# Mutating a minibinder against riboflavin synthase

The target is bacterial riboflavin synthase: MFTGLVERVGRIAAIHDKDGFKVLTVSLSKPEAYATQLGESIAINGCCLTVTQFDQTSMSFDVSFESLDKTNLGSLQLGSPVNLERALRMGDRLGGHMVSGHVDGRAMLTSIEEEEGGWNVFVEIPRDMSGYLIPKGSITLDGTSLTINGVEDLEHATRIRLTLIPLTMAHTTFGQLKAGWPLNVEVDLVGKYLERFASPYVQAGRAPKS

The starting minibinder is: GQLARTIEIIKTSKTPLEGAQRALRFLYREEAKGDADAFDLWNGYQYFFDHAKKLSPDDLFALIAFVRQ

Structure prediction before any mutation:
């Protein structure tokens, strides 16, 4: 369980193909012992992964075929920046929103526009997630908890607008991303759970009254 | 904490749907403050989900509409 408050930006230092998965090694620019035990959970661009090796400057993770297919982890190259967040521990405070670390899919970063006092970021979200996109609600993009400032339904996607402050640009990968990047998306947990509860009724042909 | 308050809100509301709406509004407000104990807030959400799962289909659809507005 995570908050969507990015703690560090790391870089991909090694990618090793294995039978049925990849091993990603992420490095940090400063020795700080960021990972502290084998089997620890760390979100990489919002995707919860398990630490299999670490030292003072780097960590390695096994990435399943399913995760490579569903997330942008399969698009990472040597030198790619990645957002890092350690899993919540007993007694931790929640500084963002409730984030599971299970990526729902990818969305396309379409533009980043600098304006006075901030940055307008536009993202096209696959239409099958449109019901979870709530104006003024929360969304997690590449493991970053953000507020949805605008929602526009298009023919084949939903376009959202987010306003980012300089602190976010400086302390996340958003300061280095370009249009065309496939962002990892996790939509709000409440919407997902309620839709799952309703699914048997929708499949049985019941319709919402409003 | 958040769990105890969520239980109180749901138990003292006039209808199951009102209880769910009031509990969710409370949980969202506590989350937005950014100072809740993470596990207590999550337990509050789990209690809310257990309650929402027992709602009638019509009430569940109304709750979904409430979330999306």

All structures and binding changes here are computed predictions, not measurements.

## F39→W

The binder mutation F39→W leaves predicted affinity essentially unchanged. F39, in helix 3, packs against target loop residues R89 and M90, while tryptophan touches only M90. The larger ring offers no apparent advantage, and the starting design remains the parent sequence.

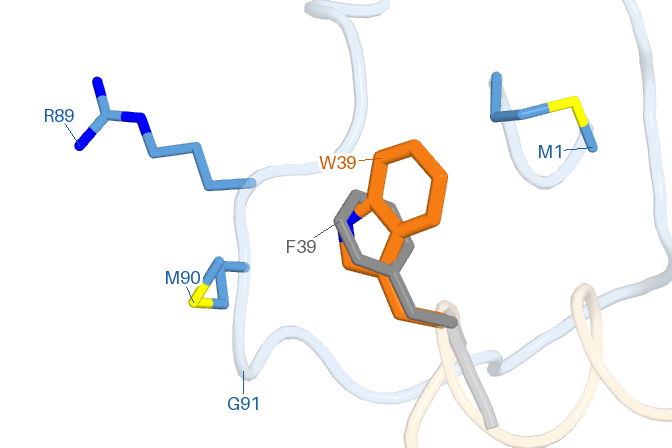
F39→W near target R89 and M90, with the old side chain gray, the new one orange and target residues blue. In every panel, a dashed line is a polar contact in that particular model; the text counts only contacts that most of the models share.

## L63→E and I64→L

This mutant is computed to be strongly unfavorable. Both original helix 4 residues pack on target L194, and the mutant has no reliable pose. Putting a charge against that leucine is a plausible cause, although the mutations are not separated.

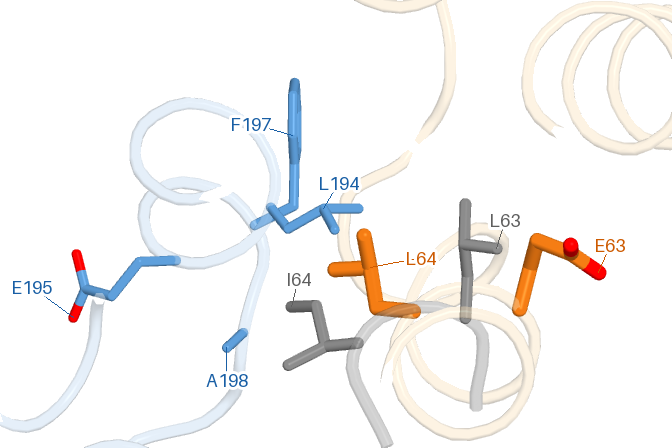
L63→E and I64→L near target L194, E195, F197 and A198.

## L63→K

With L63→K alone, predicted affinity decreases sharply. Again the model cannot place the binder with confidence. Together with the glutamate mutant, this suggests that the site facing target L194 needs a nonpolar side chain and tolerates neither charge.

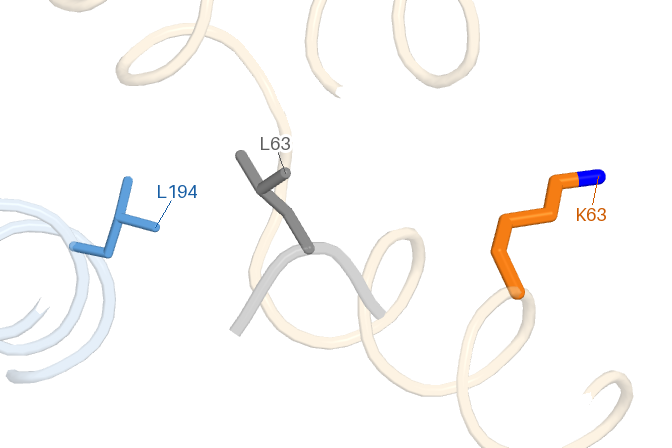
L63→K beside target L194, overlaid on the parent's pose.

## D37→E and L60→F

Predicted affinity drops steeply for this pair. Loop residue D37 only grazes the target, whereas glutamate packs on target G91. F60 keeps leucine's contacts with target F197, A198 and Y201 and adds L194, but binder L63 loses L194. The ring may crowd its neighbors.

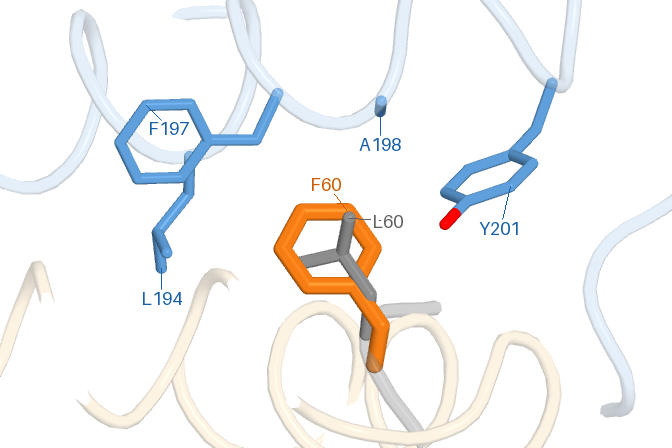
L60→F against target L194, F197, A198 and Y201.

## F61→G and R68→Y

These helix 4 mutations are computed to be highly unfavorable. Y68 retains the hydrogen bond to the target G131 backbone and extends its packing to Y132, L133 and I134. Glycine, however, gives up all of F61's contacts with target A198, V202 and R206 through P208, probably the greater cost.

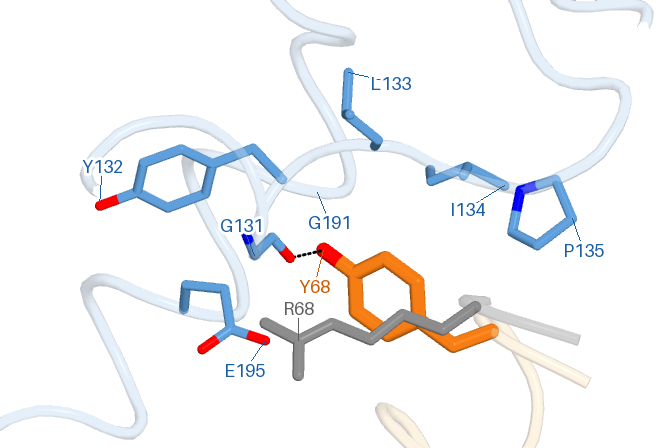
R68→Y beside target G131, Y132, L133 and I134.

## F49→E and P57→V

A large decrease in predicted affinity follows these mutations. V57 touches target Y201 and R206, as proline does. F49 lies against target V190, Y193 and F197; glutamate hydrogen-bonds to Y193 but loses V190. That bond may not repay the cost of placing a charge on a hydrophobic surface.

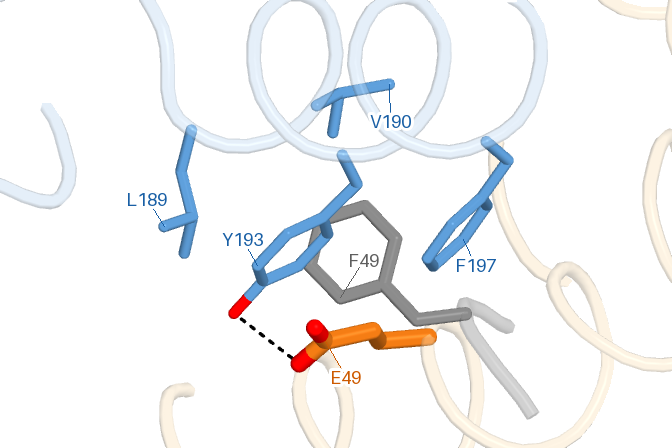
F49→E near target V190, Y193 and F197.

## L60→V and V67→E

Predicted affinity decreases for this mutant. The shorter V60 no longer reaches target Y201. E67 keeps valine's contact with target V190 and adds L194, but brings a negative charge close to target D188. Lost packing and repulsion could both contribute.

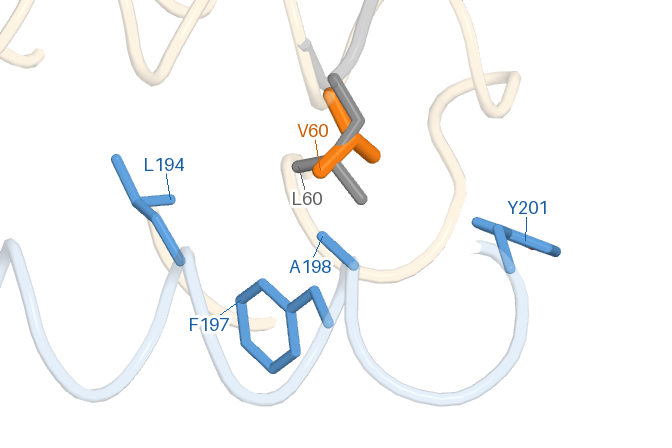
L60→V near target F197, A198 and Y201.

## K53→R

This mutation is computed to be about neutral, so the parent sequence stays. Lysine and arginine both pack on target F197 from helix 3, and their similar charge and reach seem to serve equally well.

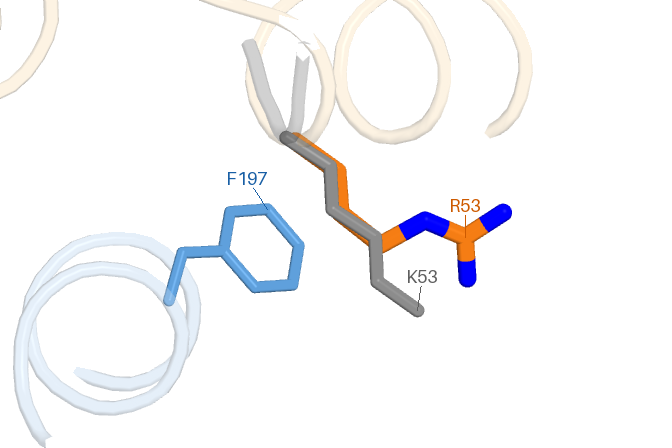
K53→R beside target F197.

## F61→I and A65→K

The pair is computed to be unfavorable. K65 reaches target P208, where alanine has no stable contact, but I61 keeps only target R206 from phenylalanine's broad footprint. As with glycine, a smaller residue at 61 appears to leave too much uncovered.

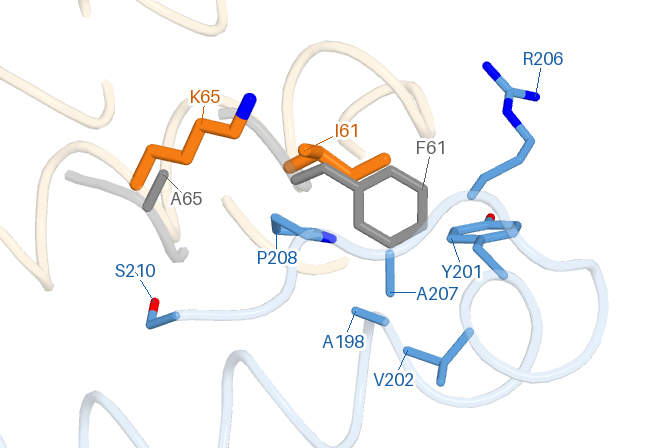
F61→I and A65→K near target A198, V202, R206 and P208.

## L41→M

Predicted affinity increases with L41→M, and this mutant becomes the parent sequence. Leucine in helix 3 only brushes target L94 and M98, whereas methionine packs on L94, as binder A38 now does too. The longer, flexible side chain probably fits this hydrophobic loop residue more closely.

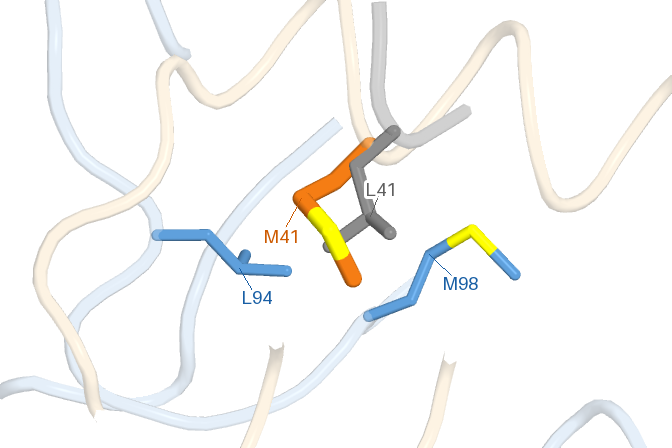
L41→M near target L94 and M98.

## F39→M and F49→W

Relative to the new parent sequence, this mutant is computed to be very unfavorable. M39 loses phenylalanine's packing on target L88, R89 and M90. W49 keeps target Y193 and F197 but trades M98 and V190 for L189. Either the vacated loop site or the extra bulk could be responsible.

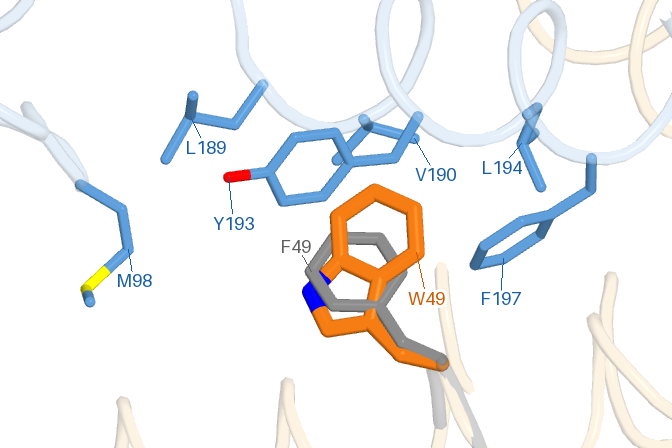
F49→W among target M98, L189, V190, Y193 and F197.

## E31→H and F49→L

These mutations lower predicted affinity. In helix 2, H31 keeps target H97 and adds L94, while its hydrogen bond moves from the target backbone at M98 to G96. L49 retains target Y193 and F197 but loses M98 and V190. Binder Y28 also leaves V190, and binder R68 loses its bond to G131, so no single cause stands out.

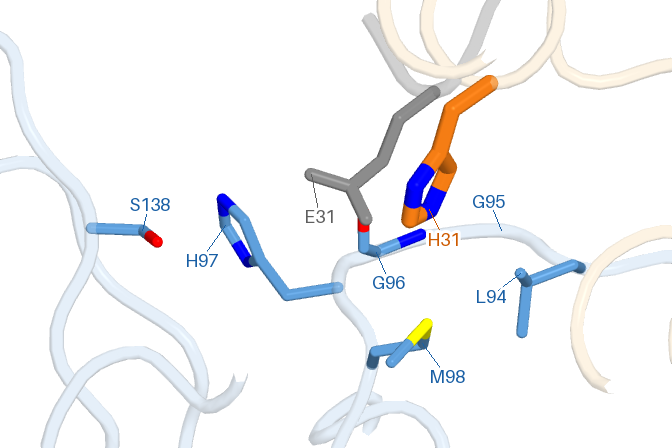
E31→H near target L94, G96, H97 and M98.

## Y28→R and F49→L

This combination is computed to be favorable, and both mutations enter the parent sequence. R28, in helix 2, keeps tyrosine's packing on target V190 and adds a salt bridge to D188. L49 again holds only target Y193 and F197, while binder F48 now touches V190. The salt bridge is a likely source of the gain, though neither mutation is tested alone.

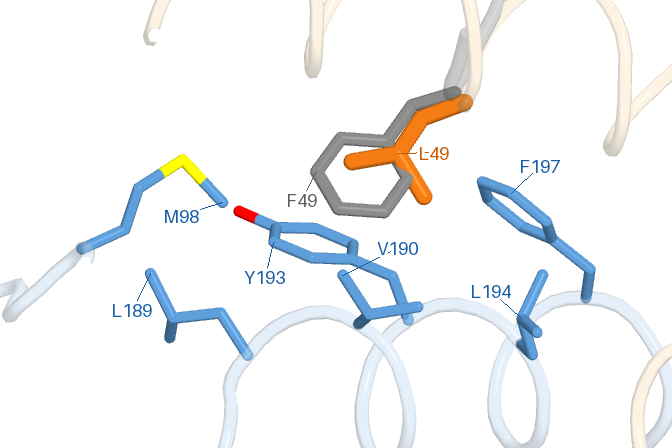
F49→L near target M98, V190, Y193 and F197.

## D37→L and Y45→N

Predicted affinity falls sharply, and no dependable pose emerges. In the parent sequence, D37 only skims the target loop from G91 to L94, while Y45 packs on target M98 and V190. Replacing that ring with a small polar side chain seems the likelier problem.

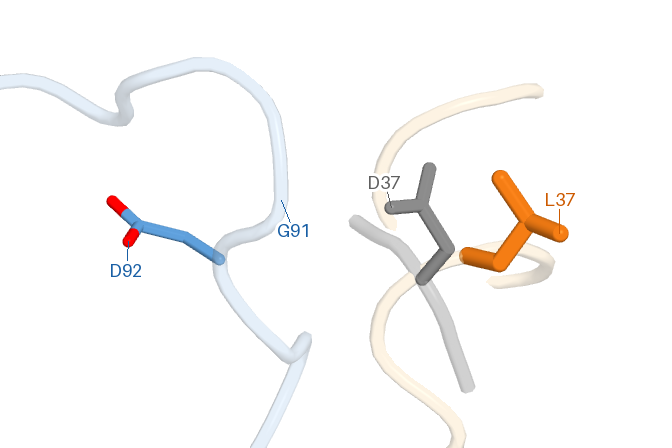
D37→L near target G91 and D92, overlaid on the parent's pose.

## P57→R and L60→A

The computed effect is strongly unfavorable. R57 keeps target Y201 but loses proline's contact with R206. Alanine abandons L60's packing on target F197, A198 and Y201, probably leaving a gap between the helices.

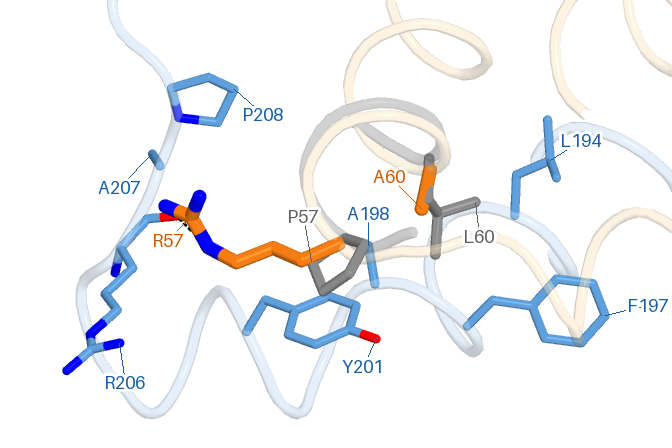
P57→R and L60→A near target F197, A198, Y201 and R206.

## L60→H and F61→Y

Here predicted affinity decreases greatly. H60 hydrogen-bonds to the target L194 backbone but loses A198 and Y201. Y61 stays on target A207 and P208 while losing A198, V202 and R206. Added polarity appears to suit this largely nonpolar patch poorly.

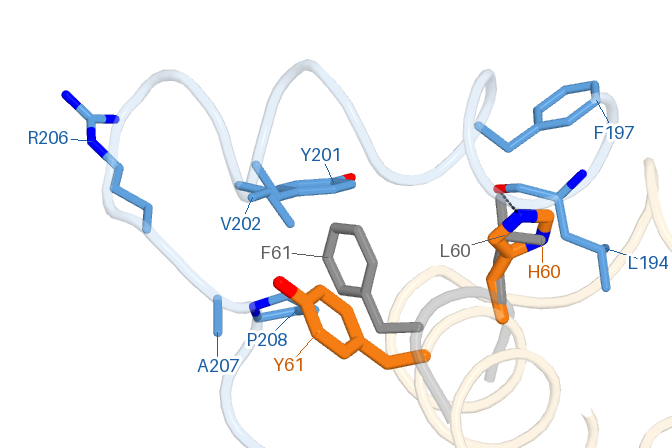
L60→H and F61→Y near target L194, F197, V202, A207 and P208.

## L24→M and K53→L

This mutant is computed to be unfavorable. M24, in helix 2, still packs on target V190, and L53 still packs on target F197. Binder F48 loses V190 while binder A52 gains F197, but these shifts do not clearly explain the decrease.

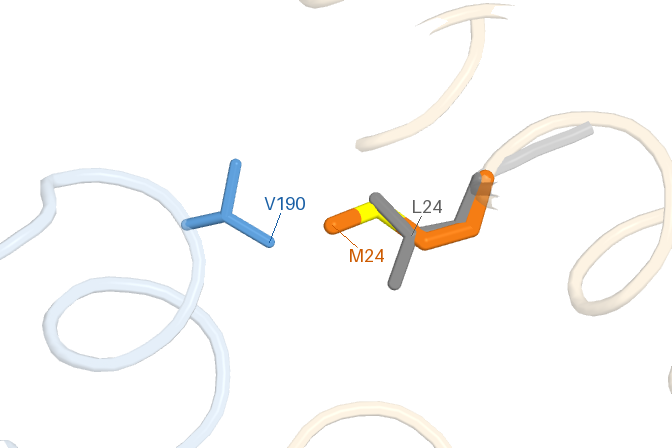
L24→M beside target V190.

## L24→Y and R68→K

Predicted affinity increases, and both mutations are kept. Y24 packs on target V190, as leucine does. K68 preserves arginine's hydrogen bond to the target G131 backbone and its salt bridge to E195, while its packing shifts from G131 and I134 to P135. Binder V67 picks up target I134, and binder E31 loses its bond to M98. The contacts do not reveal which mutation helps.

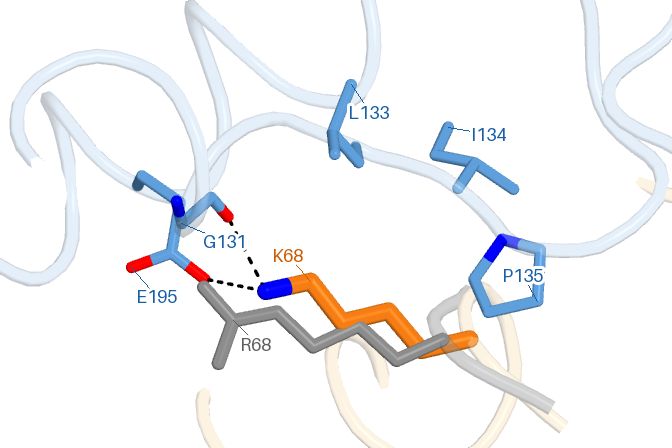
R68→K near target G131, I134, P135 and E195.

## The resulting design

The best design carries L24→Y, Y28→R, L41→M, F49→L and R68→K. It has a confidently modelled interface and a far higher predicted affinity than the starting design.

Its sequence is: GQLARTIEIIKTSKTPLEGAQRAYRFLRREEAKGDADAFDMWNGYQYFLDHAKKLSPDDLFALIAFVKQ

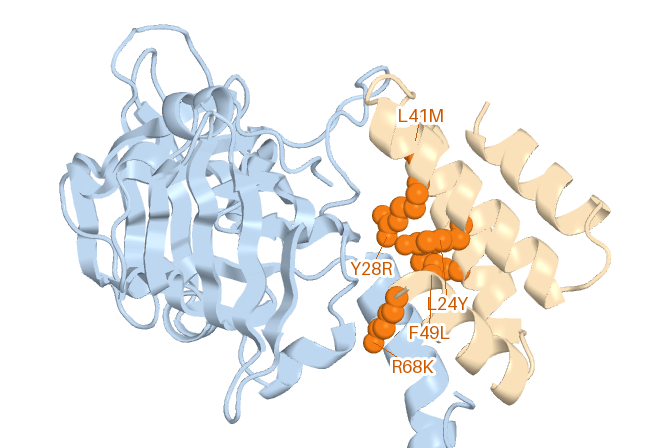
The final complex, with the target pale blue, the binder pale orange and the mutated side chains as orange spheres.

## What this target wants from a binder

The predictions favor hydrophobic coverage of the target helix running from L189 to V202. Binder Y24, Y45 and F48 meet target V190; L63, I64 and V67 meet L194; and L49 and L60 meet F197. Leucine appears well sized for position 60, and F61 spans the end of the helix and the following loop. Every mutant altering 60 or 61 loses predicted affinity, though each carries a second mutation.

Along the target's loop residues, the modelled interface uses aromatic residues at binder positions 39 and 42, methionine at 41 against target L94, and backbone hydrogen bonds from binder A36 and A38. Charges are favored where they find partners: binder R28 with target D188, D58 with K209, and K68 with E195.

The predictions argue against charge at binder position 63 and, less directly, against acidic residues at 49 or 67 and small replacements at 45, 60 or 61. A new hydrogen bond seems a poor trade for lost hydrophobic packing.